# Shaping an antibody against shikimate kinase

The target is shikimate kinase from Bacteroidota, an enzyme in the pathway that supplies aromatic amino acids. The site is a mostly helical surface that mixes aromatic, aliphatic and polar side chains with a few positive charges.

Target sequence: MRIYLVGFMGCGKSFSGRNLSRKLGFGFSDLDVLFENRYRVNIQEFFRKYGEATFRVVEQQILYETESFHKVVISTGGGTPCYADNMDWMNQHGISIYLKMSPSSLYHRLSHSRKPRPLIKDYEPEALRQFIRERLAIREPYYNKASLIVPGENLNLNQLTETLTGIIEPSTFPE

The starting binder is an antibody Fv: VH: QVQLQESGPGLVKPSETLSLTCSISGVSIRPVIYSWIRQSPGKGLEWIGYITYFGSTEYNPSLKSRLTISVDTSKNQFSLKITSVTAADTAVYYCASLYIINLEQKSYWGQGTPVTVSS VL: EIVLTQSPATLSVSPGGRASLSCRASQSIEDNLSWYQQKPGQAPRLVIYGATYRATDISPRFSGSRSGTDFNLTISRMQSGDFAVYFCQQNYSLPFTFGQGTKLEIK

Computed backbone of the complex, before any changes:
Amino acid sequence: MRIYLVGFMGCGKSFSGRNLSRKLGFGFSDLDVLFENRYRVNIQEFFRKYGEATFRVVEQQILYETESFHKVVISTGGGTPCYADNMDWMNQHGISIYLKMSPSSLYHRLSHSRKPRPLIKDYEPEALRQFIRERLAIREPYYNKASLIVPGENLNLNQLTETLTGIIEPSTFPE
Amino acid sequence: QVQLQESGPGLVKPSETLSLTCSISGVSIRPVIYSWIRQSPGKGLEWIGYITYFGSTEYNPSLKSRLTISVDTSKNQFSLKITSVTAADTAVYYCASLYIINLEQKSYWGQGTPVTVSS
Amino acid sequence: EIVLTQSPATLSVSPGGRASLSCRASQSIEDNLSWYQQKPGQAPRLVIYGATYRATDISPRFSGSRSGTDFNLTISRMQSGDFAVYFCQQNYSLPFTFGQGTKLEIK
Repeated sequence: MRIYLVGFMGCGKSFSGRNLSRKLGFGFSDLDVLFENRYRVNIQEFFRKYGEATFRVVEQQILYETESFHKVVISTGGGTPCYADNMDWMNQHGISIYLKMSPSSLYHRLSHSRKPRPLIKDYEPEALRQFIRERLAIREPYYNKASLIVPGENLNLNQLTETLTGIIEPSTFPE
Repeated sequence: QVQLQESGPGLVKPSETLSLTCSISGVSIRPVIYSWIRQSPGKGLEWIGYITYFGSTEYNPSLKSRLTISVDTSKNQFSLKITSVTAADTAVYYCASLYIINLEQKSYWGQGTPVTVSS
Repeated sequence: EIVLTQSPATLSVSPGGRASLSCRASQSIEDNLSWYQQKPGQAPRLVIYGATYRATDISPRFSGSRSGTDFNLTISRMQSGDFAVYFCQQNYSLPFTFGQGTKLEIK
């Protein structure tokens, strides 16, 4: 069983993913880390050298290689679901979960984040708000194809874990 | 010694389908993308589209309604079809493959094949 | 669609000289610009990618640079094999587009 986390940058995919994997007794992988380990370059530098279009092709290759993983939670990039048929592929090869957050919640997290993100690194506050609104509007139709949609604000990991356990191991009582 | 070779008819009648195949030899690794590009005297170089090893495609919107790119990885070949051709489709057609190897971008092109659309 | 405008259309340079070719993008494309060389009867050959990185087996005499949306290809100590048509290409957004070319010829 593979669980794919999707959502906009800043929605907490890696943090929530690690906690979810711990509760399930699953491993955790981050697609961006797999990419950076494969190519020995961070994603910001890859965009600069080869462009985003090339990155998406290589990212899909790495995504498809996760088919060989078992009992793992995989954090995907914010753009991963929006390329080609990646959402359909994830839904066919595992359970996808959209960590949904409002634009204002995303703005708050991104404006207080120290994590480098090449697409937003020099934005003024109002430009950042507008970027989030516009980009999320384009991307959310893809995220909405996820098998499960849960709030990213105050995520209830216990409830999510119970839901997933019911899907992975449907109850079969001997009696 | 990566070699790409285009093949297909050099003359196509208007309203018919242009069909080309590209064969790749001299390499054992997967390209990042398999691309078609054409060059005409009036419009220069024009990107037609690409296909990935797993079959995902991106097409130039100006051609998208008439365009099909396919890949046969078992034969190390990929193909181009353009339906309902006109004189505007007359060009030299190039196939190309892109690799990223040891952090270097390597791009290999076929020699090109001229295609004329004429009655 | 992003338009790439190359200048000049033709540039004459003596052998051993220095050439500077310009490409301007109609909007920001960051560093996502490539330069190709095309000799008569041949396919284009990649020279520079990522605005500044030389492709495999390209002489250090070739150098790429960027200032905002303005990109330059510089060729020092021009050799006979450097006289060709040069195209810029952006890979920032689909559809990918090419400039119209600059012909670099012997003065």

Binder residues are marked heavy or light, and numbering runs sequentially along each chain. Every structure and outcome here is a computed prediction, and none comes from a binding experiment.

## 1. Light N32L

Light N32, in CDR-L1, hydrogen-bonds to the backbone of target G51. What happens when light N32L replaces its amide with a hydrophobic side chain?

The prediction is essentially unchanged, and the starting design remains the current lead. The leucine rests against target Y50 and G51, and this packing may offset the missing hydrogen bond.

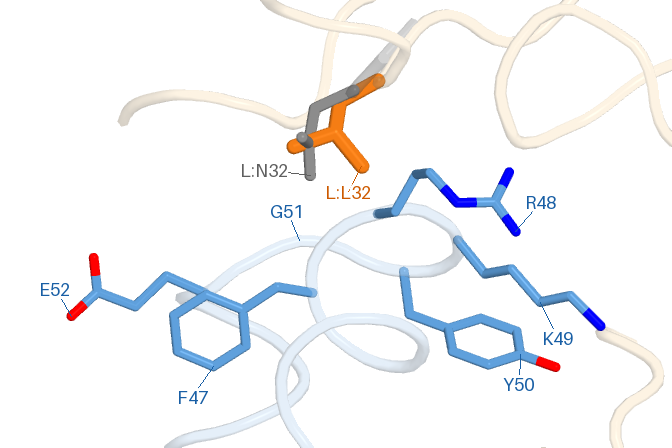
Light N32L is shown by target Y50 and G51, with the old side chain gray, the new one orange and target residues blue. These views use one predicted model apiece and draw its polar contacts as dashes; a bond that most other predictions lack is treated as absent in the text.

## 2. Heavy S56N, light N32L and light T52S

Heavy S56, in CDR-H2, hydrogen-bonds to target Q60, and light N32 to target G51. Light T52, in CDR-L2, has no lasting contact. How do heavy S56N, light N32L and light T52S fare together?

They bring a predicted gain, and all three carry forward. Heavy N56 still bonds to target Q60, light L32 lies against target Y50 and G51, and light S52 stays off the interface. Heavy Y50 and light F96 lose their packing against target V57 and A53, respectively. Since the leucine alone is neutral, at least one companion mutation probably contributes, perhaps through a better-placed hydrogen bond from asparagine.

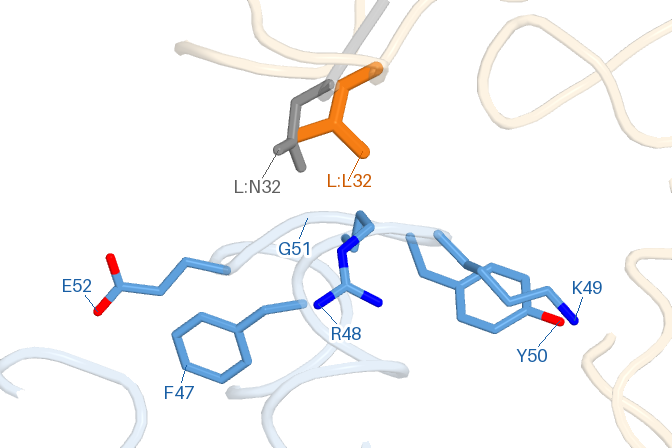
Light N32L appears beside the target stretch from F47 to E52.

## 3. Heavy V32G, heavy F54R and light Y49N

Heavy V32, in CDR-H1, sits against target V57 and V58. Heavy F54, in CDR-H2, covers target Q61 and Y64, while light Y49, in the framework, meets target Y50. What follows from heavy V32G, heavy F54R and light Y49N?

The result is a predicted loss, so the current lead stands. The arginine still reaches target Y64, but the glycine and asparagine only graze the target, and heavy N56 loses its bond to target Q60. Contacts gained elsewhere, including heavy P31 with target Q61, apparently cannot replace the hydrophobic packing.

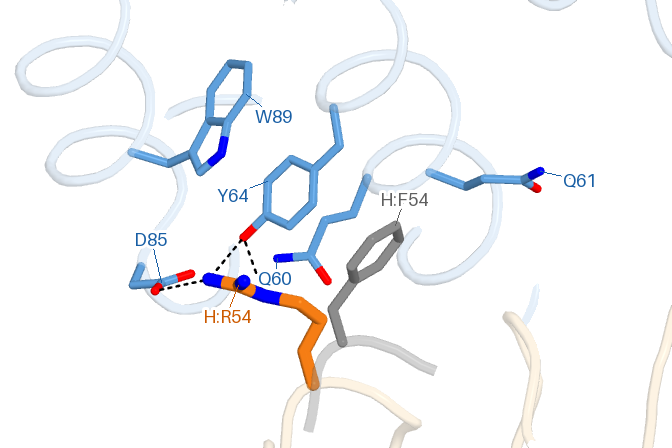
Heavy F54R is drawn near target Q60, Q61 and Y64.

## 4. Heavy Y50K, heavy L103F and light L32E

Heavy Y50, in CDR-H2, brushes target A53 and V57. Heavy L103, in CDR-H3, touches target V41 and makes backbone hydrogen bonds to target K49 and Y50. Light L32 covers target Y50 and G51. How does the interface respond to heavy Y50K, heavy L103F and light L32E?

A large predicted loss follows, and the mutations are dropped. No reliable binding arrangement emerges, so contacts cannot explain why. Charges beside nonpolar surface, or crowding by the new ring, are possible causes.

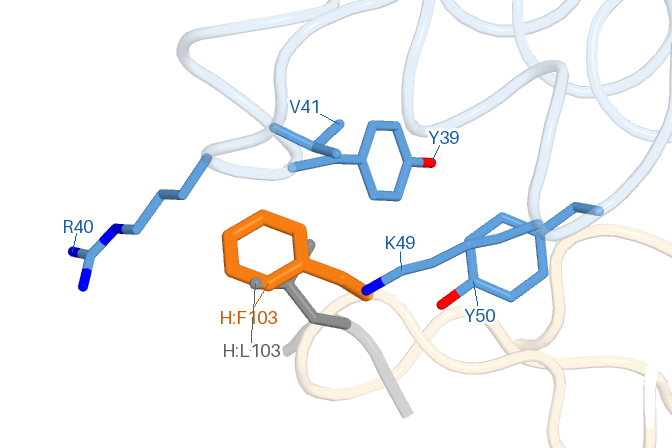
Heavy L103F is shown with target Y39, R40, V41, K49 and Y50.

## 5. Light S93E

Light S93, in CDR-L3, makes no persistent contact with the target. Does the negative charge of light S93E matter?

The prediction stays about level, and the current lead keeps its serine. The glutamate finds no partner either, probably because it lies too far from the target's positive charges.

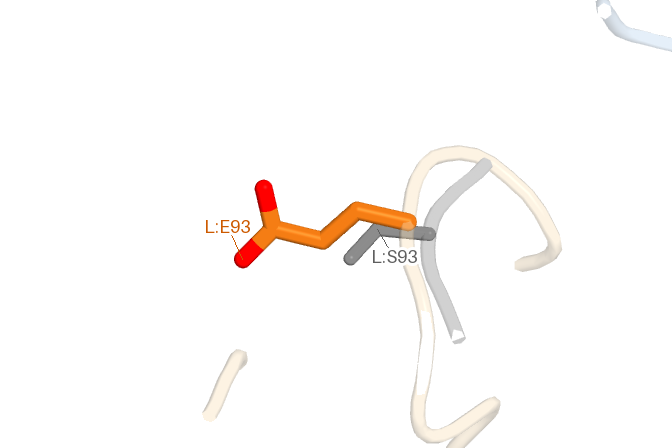
Light S93E is shown with no target residue near enough to draw.

## 6. Light Y49S

The ring of framework residue light Y49 lies against target Y50. What if light Y49S keeps a hydroxyl but removes the ring?

This single mutation causes a large predicted loss and is set aside. The antibody can no longer be placed on the target with confidence. The likely reason is that serine is too short to replace the aromatic packing, a reminder that framework residues can belong to the binding surface.

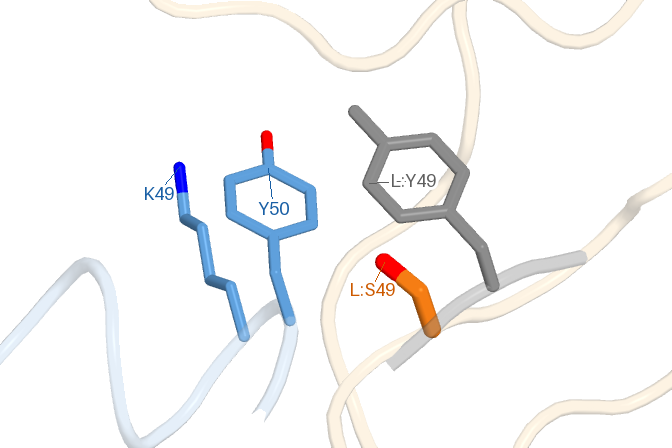
Light Y49S appears next to target K49 and Y50.

## 7. Heavy V32L, heavy T52Q, heavy Q105F and light Y53D

Heavy V32 touches target V57 and V58, and heavy T52, in CDR-H2, also meets V57. Heavy Q105, in CDR-H3, leans on target Y50, and light Y53, in CDR-L2, on target K49. Where do heavy V32L, heavy T52Q, heavy Q105F and light Y53D take the design?

The predicted loss is large, and none is kept. There is no dependable structure to inspect. The bulkier heavy-chain residues may crowd the interface, or the light-chain ring may be missed.

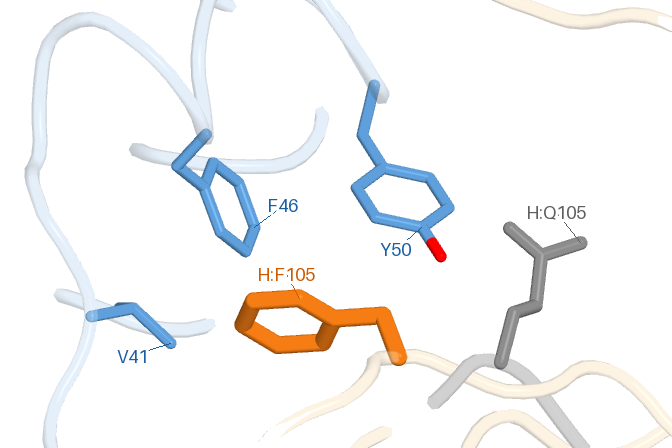
Heavy Q105F is drawn with target V41, F46 and Y50.

## 8. Heavy Y50Q, heavy F54L, light Y49D and light G50F

Heavy Y50 skims target A53 and V57, and light G50, in CDR-L2, skims target K49. Heavy F54 rests on target Q61 and Y64, and light Y49 on target Y50. What comes of redistributing the rings through heavy Y50Q, heavy F54L, light Y49D and light G50F?

The design suffers a large predicted loss and is discarded. Its placement is too uncertain to read contacts from. Given design 6, removing light Y49 could be enough, although the other mutations may contribute.

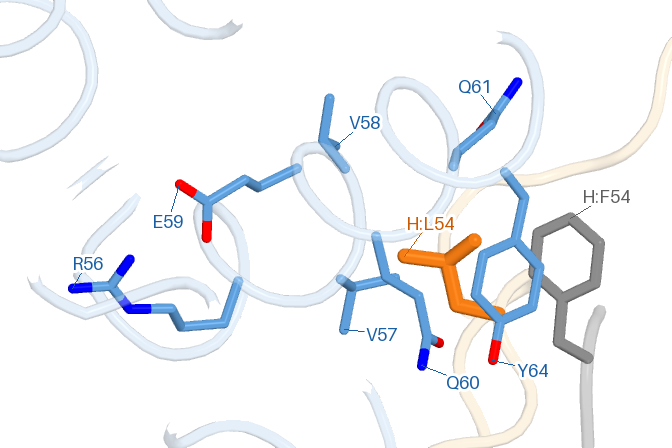
Heavy F54L is shown near target Q60, Q61 and Y64, with the variant laid onto the earlier design's pose.

## 9. Heavy S107V

Heavy S107, in CDR-H3, has no stable contact with the target. What does heavy S107V do?

It yields a predicted gain and joins the current lead. The valine also stays off the target, so contacts do not explain the result. Its branched side chain might steady the base of the loop.

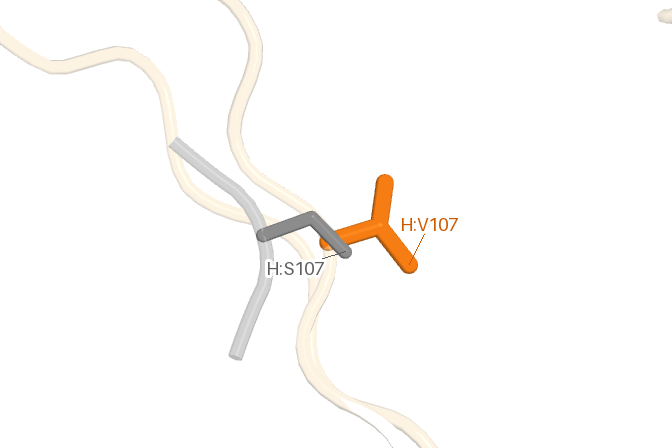
Heavy S107V is shown with no target residue within drawing distance.

## 10. Heavy Y34L, heavy N56S and light S93E

Heavy N56 hydrogen-bonds to target Q60, while heavy Y34, in CDR-H1, and light S93 have no regular target partners. How do heavy Y34L, heavy N56S and light S93E compare with the current lead?

They amount to a predicted loss and are not adopted. The serine only brushes target Q60, Y83 and A84, although heavy P31 gains a backbone hydrogen bond to target Q61. Losing the asparagine's bond is a plausible cause, but it is not tested alone.

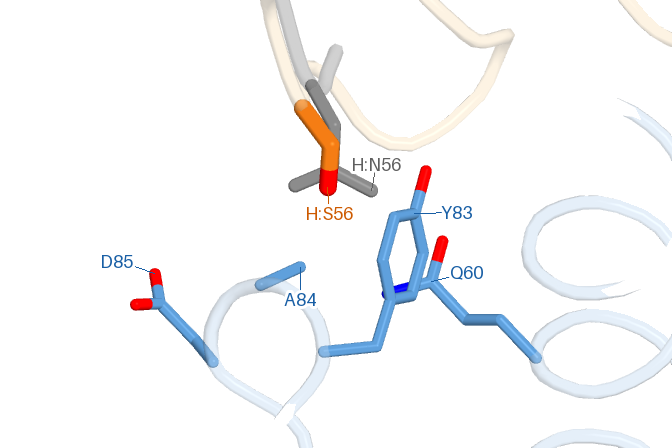
Heavy N56S appears with target Q60, Y83, A84 and D85.

## 11. Heavy N56G, heavy E104T, light L32T and light Y49K

Heavy N56 bonds to target Q60, and heavy E104, in CDR-H3, grazes target Y50. Light L32 and light Y49 both press against that same tyrosine. What is the effect of heavy N56G, heavy E104T, light L32T and light Y49K?

A large predicted loss leaves the current lead in place. No trustworthy complex is modelled. The mutations probably strip packing from target Y50, and the new lysine may be repelled by target K49.

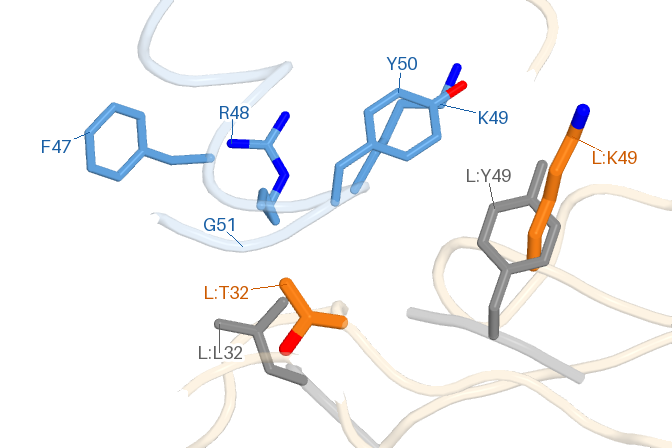
Light L32T and light Y49K are drawn beside target F47 through G51.

## 12. Heavy Y34L, heavy Y53T, heavy L103E and light S93E

Heavy L103 makes backbone hydrogen bonds to target K49 and Y50. Heavy Y34, light S93 and the CDR-H2 residue heavy Y53 lack lasting contacts. What happens with heavy Y34L, heavy Y53T, heavy L103E and light S93E?

This is a predicted gain, and all four enter the current lead. Heavy E103 keeps the backbone bonds and now lies against target R40, whose positive charge may suit it. The other three remain off the target. Elsewhere, heavy R30 packs against target Q61, and heavy P31 forms a backbone hydrogen bond to it. CDR-H1 may have settled differently, but no single mutation can take the credit.

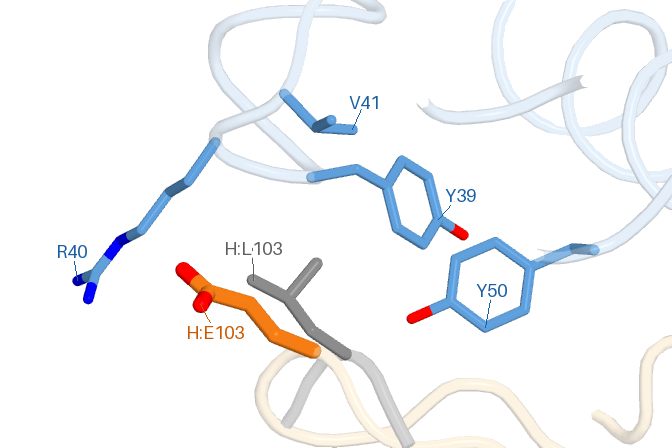
Heavy L103E is shown among target Y39, R40, V41 and Y50.

## 13. Heavy E104I

Heavy E104 makes only glancing contact with target Y50. How does the hydrophobic mutation heavy E104I fare beside that ring?

It produces a predicted loss, so the glutamate stays. Isoleucine still only grazes the tyrosine, and heavy I100 loses its packing against target T54. This suggests an indirect effect on the shape of CDR-H3.

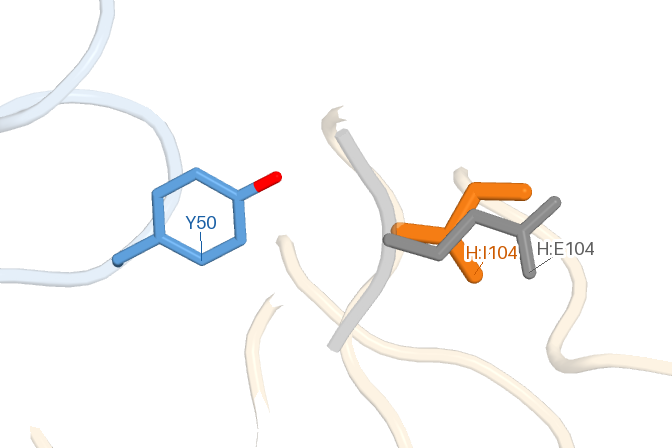
Heavy E104I appears beside target Y50.

## 14. Heavy V32F, light L32D and light Y49E

Heavy V32 meets target V57 and V58, light L32 meets target Y50 and G51, and light Y49 meets target K49 and Y50. What do heavy V32F, light L32D and light Y49E bring?

They bring a large predicted loss and are left behind. The antibody sits differently, with the phenylalanine against target F35, Y39, F46 and V58, and the aspartate just reaching target F47. The glutamate forms salt bridges with target R48 and K49 but lies near the like charge of target E45. These new pairings apparently cannot replace the original fit.

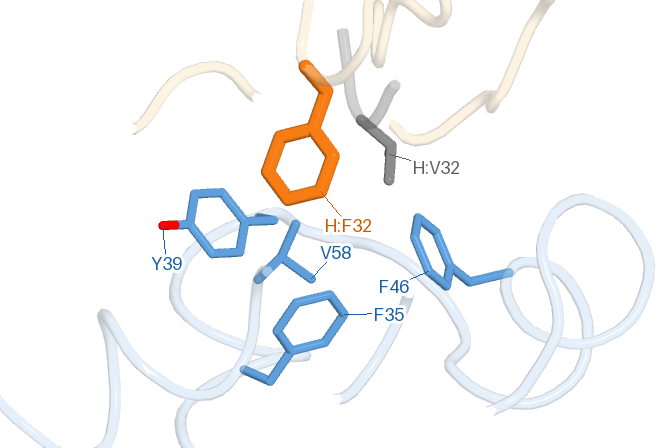
Heavy V32F is shown with target F35, Y39, F46 and V58, with the old binder laid onto the new pose.

## What this target wants

Design 12 is the best overall, a large predicted gain over the start. It carries heavy Y34L, Y53T, S56N, L103E and S107V, with light N32L, T52S and S93E.

Final sequence: VH: QVQLQESGPGLVKPSETLSLTCSISGVSIRPVILSWIRQSPGKGLEWIGYITTFGNTEYNPSLKSRLTISVDTSKNQFSLKITSVTAADTAVYYCASLYIINEEQKVYWGQGTPVTVSS VL: EIVLTQSPATLSVSPGGRASLSCRASQSIEDLLSWYQQKPGQAPRLVIYGASYRATDISPRFSGSRSGTDFNLTISRMQSGDFAVYFCQQNYELPFTFGQGTKLEIK

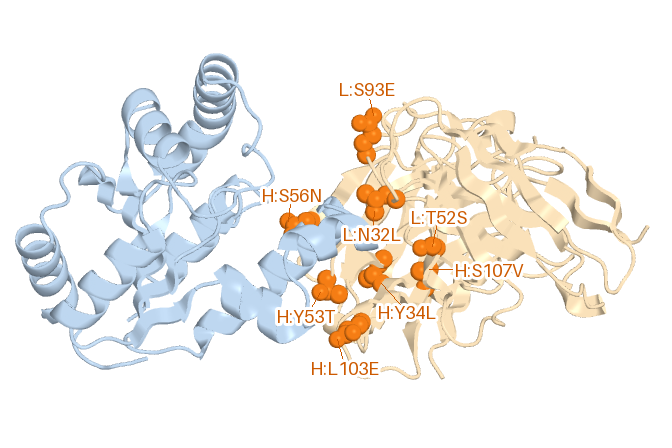
The final complex shows the target in pale blue, the binder in pale orange and side chains that differ from the start as orange spheres.

The predictions favor surrounding target Y50. An aromatic ring at light 49 has the clearest support, since every design that replaces this tyrosine shows a predicted loss. Light L32, heavy I100 and heavy Q105 add packing, while light N91 and the backbone of heavy 103 supply hydrogen bonds. Glutamate at heavy 103 fits beside target R40.

From target V57 to Y64, the favored design keeps compact branched side chains at heavy V32, I33 and T52, a ring at heavy F54 and a hydrogen-bonding amide at heavy N56, although none is tested alone. In CDR-H3, single mutations favor valine over serine at heavy 107 and glutamate over isoleucine at heavy 104, despite little or no target contact.

The predictions argue against small polar or charged replacements for light Y49, even when salt bridges form, and against changing the size or charge of several packing residues at once.